The target is a protein adenylyltransferase from Thermoactinomycetaceae, and the sequence shown may be one domain of it: MTSKRLVQLMESPILGHFDLLHLQRIHWYLFQDVYEWAGQLRTETISKPPTVFCLPYFLRPQAERIFAELRSERYLTGLDAESFSDRAAYYLAEINMLHPFREGNGRAQREFIRCLGLNTGYEIDWYALDADAMLEAMIESAHRSRAKLVRMIQISLANEKPNAELIRFYRRN
The binder is a nanobody, with residues numbered straight along the chain, and its starting sequence is: QVQLVESGGGLVQVGGSLRLSCVVSGSEFRLLKMGWYRQAPGKRREMVADITSRGRTNYAGSVKGRFTISRDNAKKTSYLQMNNVKPEDTGVYYCRLGRSTGYWGQGTQVTVSS

Backbone model:
């Protein structure tokens, strides 16, 4: 069911304000047939050693910080491909450390960043990337450097310059 | 600049075996998904198999159990072992690095004869 819903989102992405609610709506859509708690913030402490994710008490304050920063950067509009990739990697890594759901964070956060890209005129093709290399890049972004994650996003871009047709596609709804 | 060169195609009898190779140059081979596709005359190009840098595989239902994809990261090469071939396996086989934003080889013909 999740794979089918991902295909549906490629054709009709979820619109929103690029905030926590938008991320929650994406997670709900993807997992509504899998988890009764789809779209809901976790109340449990979670980790994937050696990474310890945001404590539940701090989820909302940290989300507010991350998304306020994204808003202050005009949702990454007006950036060239190199700068977009660098900043998109930053927000993907920050949202990954937030890890707001019990399960399914990876797919929800990648779809959120894909939507952000479409709104800026960049098409990210997550399925072009080697899954093992992507996992490694995400782990490195938590502990060492975002450099590999930036590179993974750069090579995933279908276009070198903002494409107004992608922006119209995303906003048409 | 990325180049993909397929080799190993040819004529094979029904029930026989054939091994295709794809050598990749000038790319970040380990960062992009590696796969094989095929196109029969008059049909759409279809996925056959793909493989991750750690060797996790995925197969089309029509070839599962008969074909095996592998990769050698040091040689930047992917292999498709085709066993127990059937007439419907006839077509041009392409290797692919990436997906919609990736690279294609020029293809190698496989013809299965009775």
């Amino acid at each position: 069911m999740t794979s089918k819903r991902l295909v549906q989102l490629m054709e009709s992405p979820i619109l929103g304000h690029f905030d926590l609610l938008h991320l929650q709506r994406i997670h709900w859509y993807l997992f509504q047939d899998v988890y009764e708690w789809a779209g809901q913030l976790r109340t449990e402490t979670i980790s994937k050693p050696p990474t310890v994710f945001c404590l539940p008490y701090f989820l909302r304050p940290q989300a507010e910080r991350i998304f306020a920063e994204l808003r202050s950067e005009r949702y990454l509009t007006g950036l060239d491909a190199e700068s977009f990739s660098d900043r998109a990697a930053y927000y993907l890594a920050e949202i990954n450390m937030l890890h707001p759901f019990r399960e399914g964070n990876g797919r929800a956060q990648r779809e959120f960043i894909r939507c952000l890209g479409l709104n800026t005129g960049y098409e990210i093709d997550w399925y072009a990337l080697d899954a093992d290399a992507m996992l490694e890049a995400m782990i490195e972004s938590a502990h060492r450097s975002r450099a590999k994650l930036v590179r993974m996003i750069q090579i995933s871009l279908a276009n070198e310059k903002p494409n107004a047709e992608l922006i119209r596609f995303y906003r048409r709804n | 600049q990325v180049q993909l060169v397929e080799s190993g195609g040819g004529l094979v009898q029904v029930g026989g075996s054939l091994r295709l190779s794809c050598v990749v140059s000038g790319s970040e081979f380990r960062l992009l998904k590696m796969g094989w596709y095929r196109q029969a005359p008059g049909k759409r190009r279809e996925m056959v198999a793909d493989i991750t840098s750690r060797g996790r595989t995925n197969y089309a239902g029509s070839v599962k159990g008969r074909f095996t994809i592998s990769r050698d990261n040091a040689k930047k090469t992917s292999y498709l072992q085709m066993n127990n071939v059937k007439p419907e396996d006839t077509g041009v086989y392409y290797c692919r690095l990436g997906r919609s934003t990736g690279y294609w080889g020029q293809g190698t013909q496989v013809t299965v004869s009775s």
Every structure and every effect on binding described here is computed, probably a reasonable guess by a predictive model, and none of it was measured.

The first round tested R30G, a swap in CDR1, the first of the nanobody's three binding loops. It is predicted to improve binding, so G30 was carried forward. The contacts don't say why. R30 was only at the fringe of the target's D130 and A133, and G30 stays at that same fringe. Arginine is long and charged while glycine has no side chain at all, yet no contact listed for this position was won or lost.

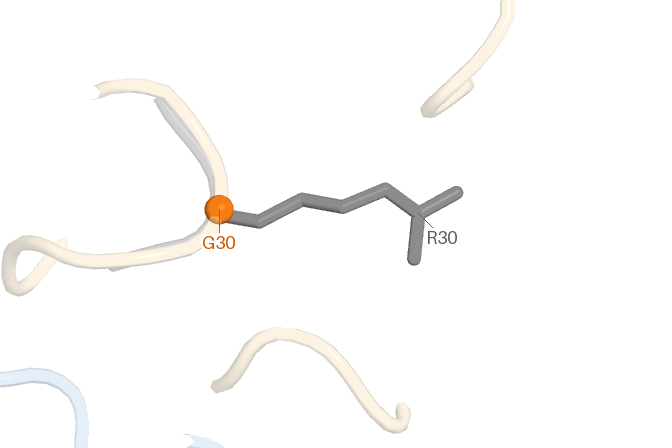
R30G in CDR1, with the old side chain in gray and the new residue in orange; no target residue (blue) lies close enough to be drawn. Each close-up shows one of several predicted models, with close polar atoms joined by dashes; a bond that most other predictions lack is treated as absent in the text.

With G30 in place, the next round tried R99P in CDR3, the third loop. This swap is predicted to be very harmful, and R99 was kept. R99 had rested against Y127 and A128 of the target. P99 leans on D125 and A128 instead, and the neighboring S100 of the binder loses its hydrogen bond to D125. Other binder residues pick up new contacts: K33 against A128, and D50 and N58 each with a hydrogen bond to Y127. They don't appear to make up for the change. A likely reason is that proline is short and uncharged, so it can't replace arginine's reach or its positive charge beside an acidic residue.

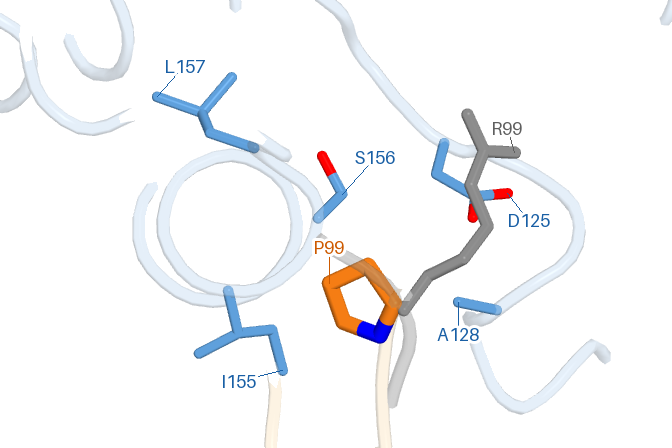
R99P, with the old binder laid onto the new pose, beside D125, A128, I155, S156 and L157 of the target.

The third round moved one residue back along CDR3, to G98Y. It is expected to be a much weaker binder, so G98 stayed. In the best design so far, G98 had only a glancing contact with the target's A128. Once tyrosine was there, the model could not settle on a trustworthy placement, so there are no new contacts to read. Size is the plainest suspect: tyrosine puts a large aromatic ring where there had been no side chain.

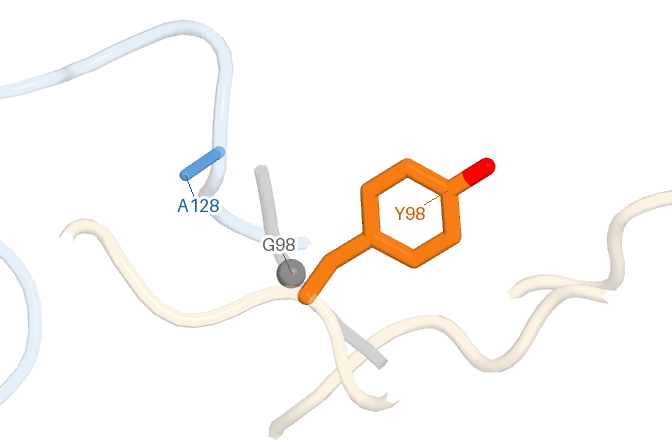
G98Y in CDR3, shown with A128 of the target.

Next came L32F, back in CDR1. This too is predicted to impair binding badly, and L32 was retained. L32 sat against two greasy residues of the target, A128 and I155. Phenylalanine is also greasy, so a lack of oiliness can't be the problem. It is bulkier, though, and probably doesn't fit the space that leucine filled. The model gave no dependable position for F32, which leaves that as an inference.

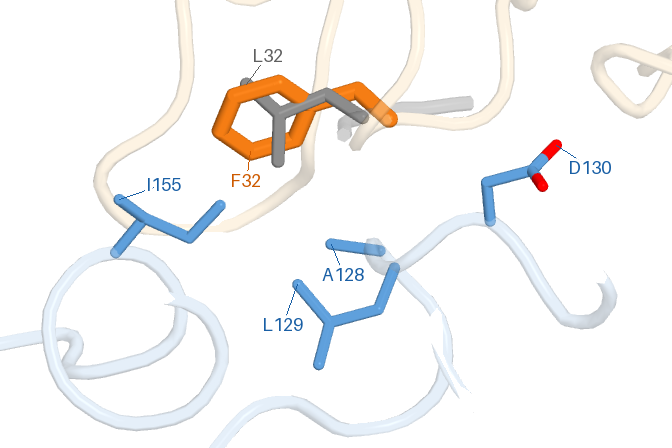
L32F in CDR1, shown with A128, L129, D130 and I155 of the target.

The following round tested the next residue along with K33R. It is predicted to be harmless, making essentially no difference, and the best design so far kept its lysine. K33 used its side chain to hydrogen-bond to the backbone of the target's Y127, while its own backbone paired with the backbone of A128. R33 does both. Lysine and arginine are both long and positively charged, which probably explains why one can stand in for the other.

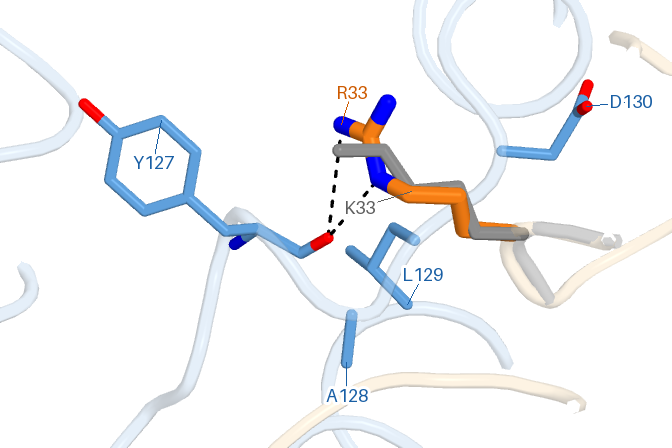
K33R in CDR1, shown with Y127, A128, L129 and D130 of the target.

Position 32 was then revisited with L32I. The variant is expected to be a far weaker binder, and leucine stayed. I32 still touches the target's I155 but no longer rests on A128. The disturbance spreads to CDR3, where R99 loses its contacts with Y127 and A128, and S100 loses its hydrogen bond to D125. A new salt bridge from the binder's R96 to D125 and a new hydrogen bond from D50 to Y127 don't seem to compensate. Isoleucine is as greasy as leucine and the same size, but it branches differently, so shape appears to matter here as well as oiliness.

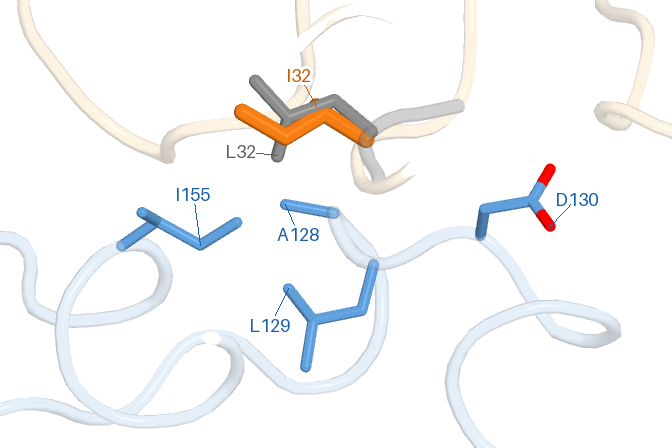
L32I in CDR1, shown with A128, L129, D130 and I155 of the target.

R99L returned to CDR3. It is predicted to impair binding, though less severely than proline did at the same position, and R99 was kept. L99 covers the same two target residues as R99, Y127 and A128, so packing alone doesn't account for the loss. What leucine lacks is the positive charge, and the target's acidic D125 is close by. Losing that attraction is a reasonable explanation, and it suits the proline result too.

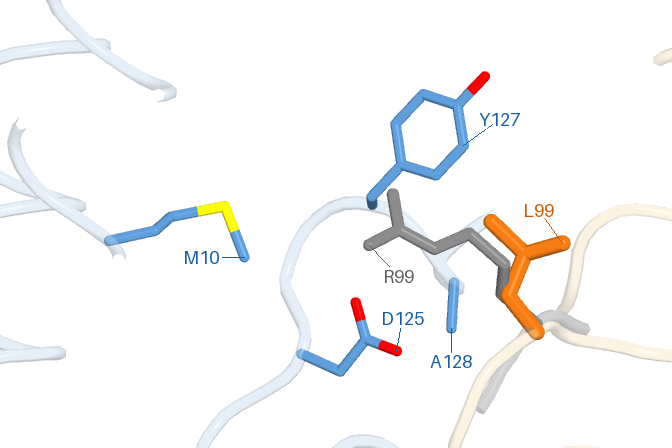
R99L in CDR3, shown with M10, D125, Y127 and A128 of the target.

The next round turned to CDR2, the second loop, with T52R. This is predicted to be a stronger binder, and R52 joined G30 in the best design so far. T52 had made a hydrogen bond to D132 of the target. R52 makes a salt bridge with D132 instead and also lies against A131. There is some trading among neighbors: the binder's R56 gives up its own salt bridge with D132, while R99 gains one with D125. The likely benefit is that a long, positive side chain suits an acidic partner better than a short, neutral one.

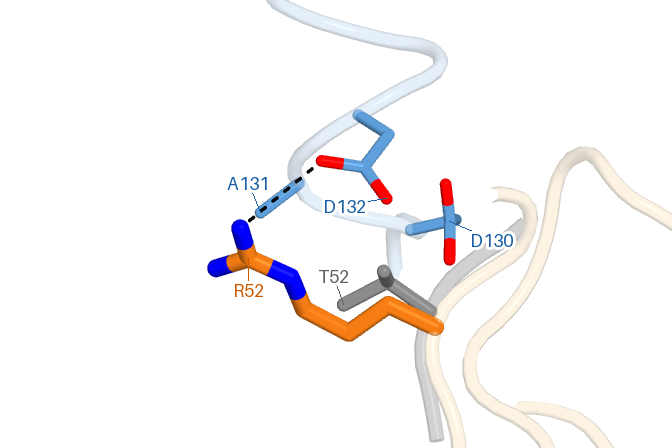
T52R in CDR2, shown with D130, A131 and D132 of the target.

Two residues further along CDR2, R54V was tried. Binding is predicted to suffer greatly, so R54 remained. R54 had packed against the target's D132 while its backbone hydrogen-bonded to the same residue. V54 still touches D132, but that backbone hydrogen bond is gone, and the nearby R52 loses its contact with A131. Valine is greasy and uncharged, which is probably a poor match for an acidic residue.

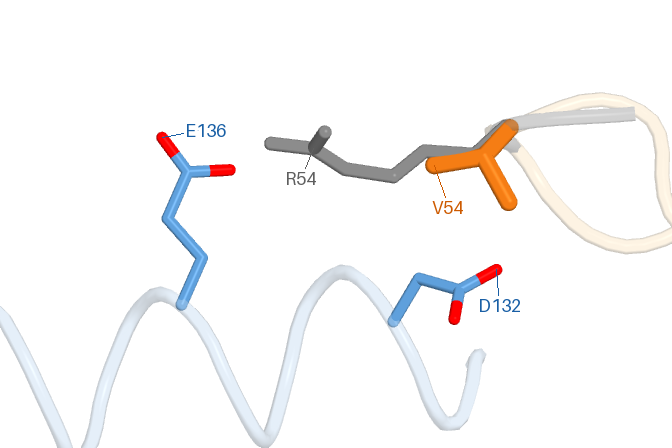
R54V in CDR2, shown with D132 and E136 of the target.

L32E took position 32 in a different direction, toward charge. It is expected to bind far more weakly, and leucine was kept again. Where L32 had nestled against A128 and I155, E32 makes only marginal contact with A128, L129, D130 and I155 of the target. Around it, R99 shifts from Y127 to D125, S100 loses its hydrogen bond to D125, and T101 loses its contact with A158. A negative charge is probably unwelcome between greasy residues, and the target's acidic D130 nearby would not help.

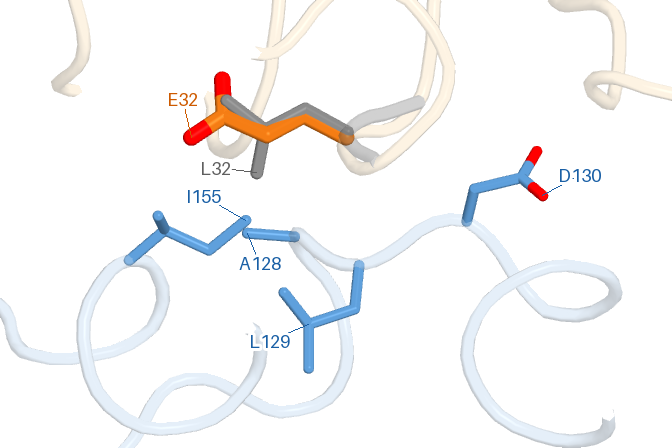
L32E in CDR1, shown with A128, L129, D130 and I155 of the target.

R52N then tested the recently introduced arginine. It is predicted to be very harmful, and R52 stayed. N52 keeps a hydrogen bond to the target's D132 but loses the salt bridge and the contact with A131. R54 loses its backbone hydrogen bond to D132, and K33 no longer packs on Y127. L31 gains a contact with R151, and T101 a backbone hydrogen bond to D125, without evident rescue. Asparagine is polar but neutral and shorter, so it probably can't match what arginine offers an acidic partner.

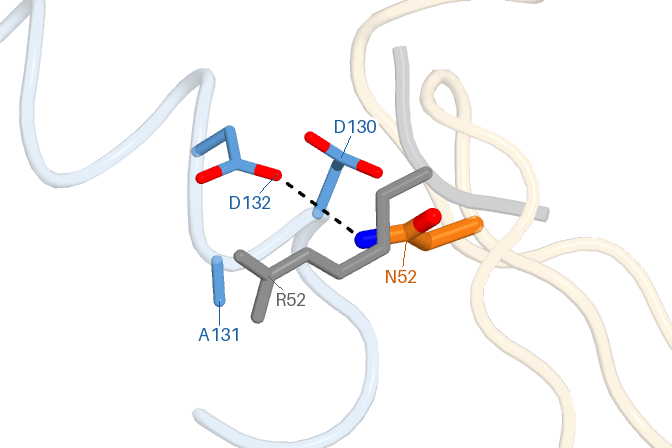
R52N in CDR2, shown with D130, A131 and D132 of the target.

S100R, in CDR3, came next. The swap is predicted to be helpful, so R100 was carried forward alongside G30 and R52. S100 had hydrogen-bonded to D125 of the target. R100 keeps a hydrogen bond to D125 through its backbone, and its side chain reaches a new partner, E123, in a salt bridge. T101 gains hydrogen bonds to D125 and K33 packs on L129, while R99 loses its salt bridge with D125. The new pairing of opposite charges with E123 is the likeliest source of the gain.

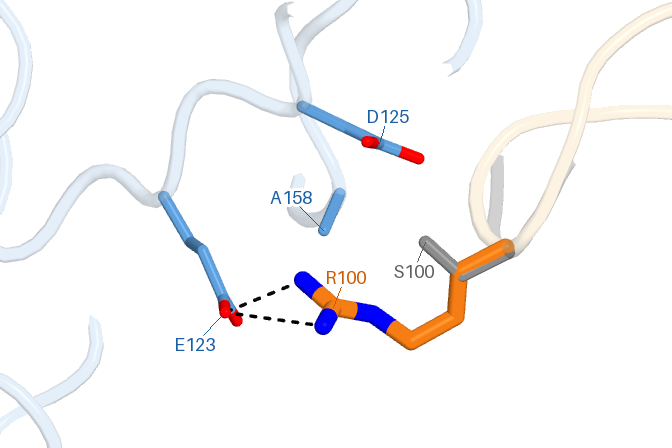
S100R in CDR3, shown with E123, D125 and A158 of the target.

Position 52 was tested once more, with R52F. Binding is predicted to weaken greatly, and arginine held its place. F52 still packs on A131, but the salt bridge with the target's D132 is gone. K33 also loses its contacts with A128 and L129. Phenylalanine has bulk but no charge, so bulk alone seems not to be enough opposite D132.

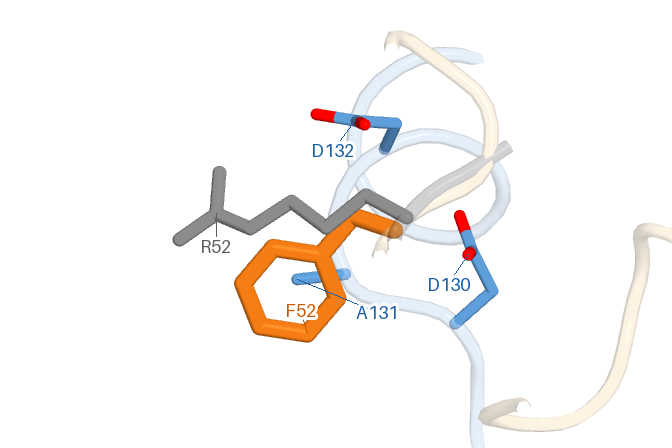
R52F in CDR2, shown with D130, A131 and D132 of the target.

K33N went back to CDR1. It is expected to be a weaker binder, and K33 was kept. N33 preserves both hydrogen bonds, from its side chain to the backbone of Y127 and between its backbone and that of A128. What disappears is the packing of lysine against Y127, A128 and L129 of the target. Asparagine is shorter and uncharged, which may be why it falls short where arginine did not.

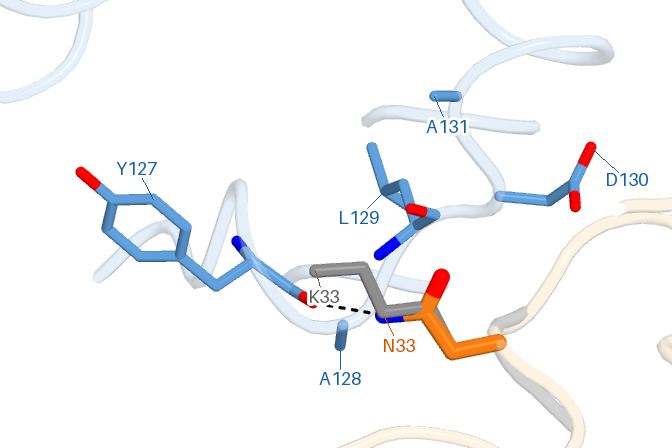
K33N in CDR1, shown with Y127, A128, L129, D130 and A131 of the target.

The last round tried S53P in CDR2. This swap is predicted to be severely harmful, and S53 was retained. S53 had hydrogen-bonded to the target's D130 through both its backbone and its side chain. The model found no reliable placement for P53, so the new contacts can't be judged. Proline's side chain has no polar group to offer D130, which is a probable part of the trouble.

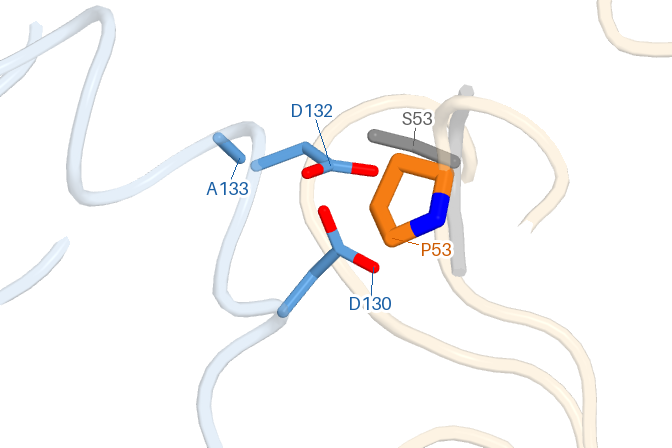
S53P in CDR2, with the variant laid onto the earlier design's pose, beside D130, D132 and A133 of the target.

The best design overall is therefore the start plus R30G/T52R/S100R, and it is predicted to bind far more strongly than the start. Its sequence is: QVQLVESGGGLVQVGGSLRLSCVVSGSEFGLLKMGWYRQAPGKRREMVADIRSRGRTNYAGSVKGRFTISRDNAKKTSYLQMNNVKPEDTGVYYCRLGRRTGYWGQGTQVTVSS

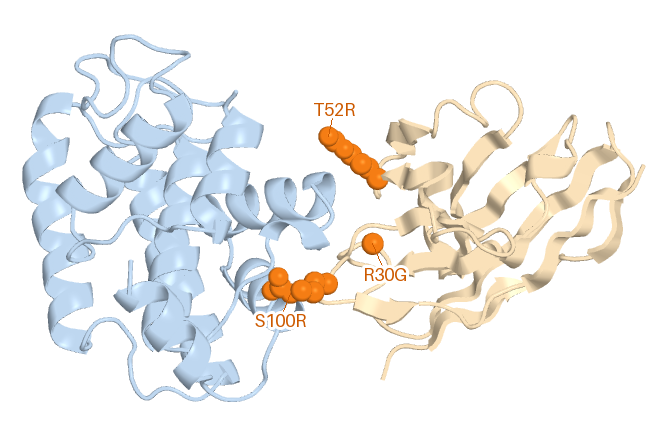
The whole final complex, with the target in pale blue, the binder in pale orange, and the side chains that differ from the start as orange spheres.

What the predictions favor for this target is a binder that answers its acidic residues with positive charge and its small greasy patch with a well-fitted leucine. Arginine at 52 faces D132 and outdid threonine, asparagine and phenylalanine. Arginine at 100 reaches E123 and was preferred to serine. Arginine also looks best at 54 and 99, though only valine was tried at 54, and only proline and leucine at 99. Position 33 wants a long, positive side chain: lysine and arginine were equivalent, and asparagine was worse.

Position 32 is the strictest. Leucine sits against A128 and I155, and a larger, a differently branched and a charged replacement all did badly. Serine at 53 is worth keeping for its hydrogen bonds to D130, and glycine at 98 for its small size, though each rests on a single swap. Glycine at 30 was favored over arginine for reasons the contacts don't reveal, so it is weak ground for a general rule.

The things to avoid are neutral side chains opposite D132, bulk at 98, proline at 53 or 99, and anything but leucine at 32 without good reason. E28, which pairs with R151, and L31, which packs on M152 and I155, were never varied, so their importance is untested.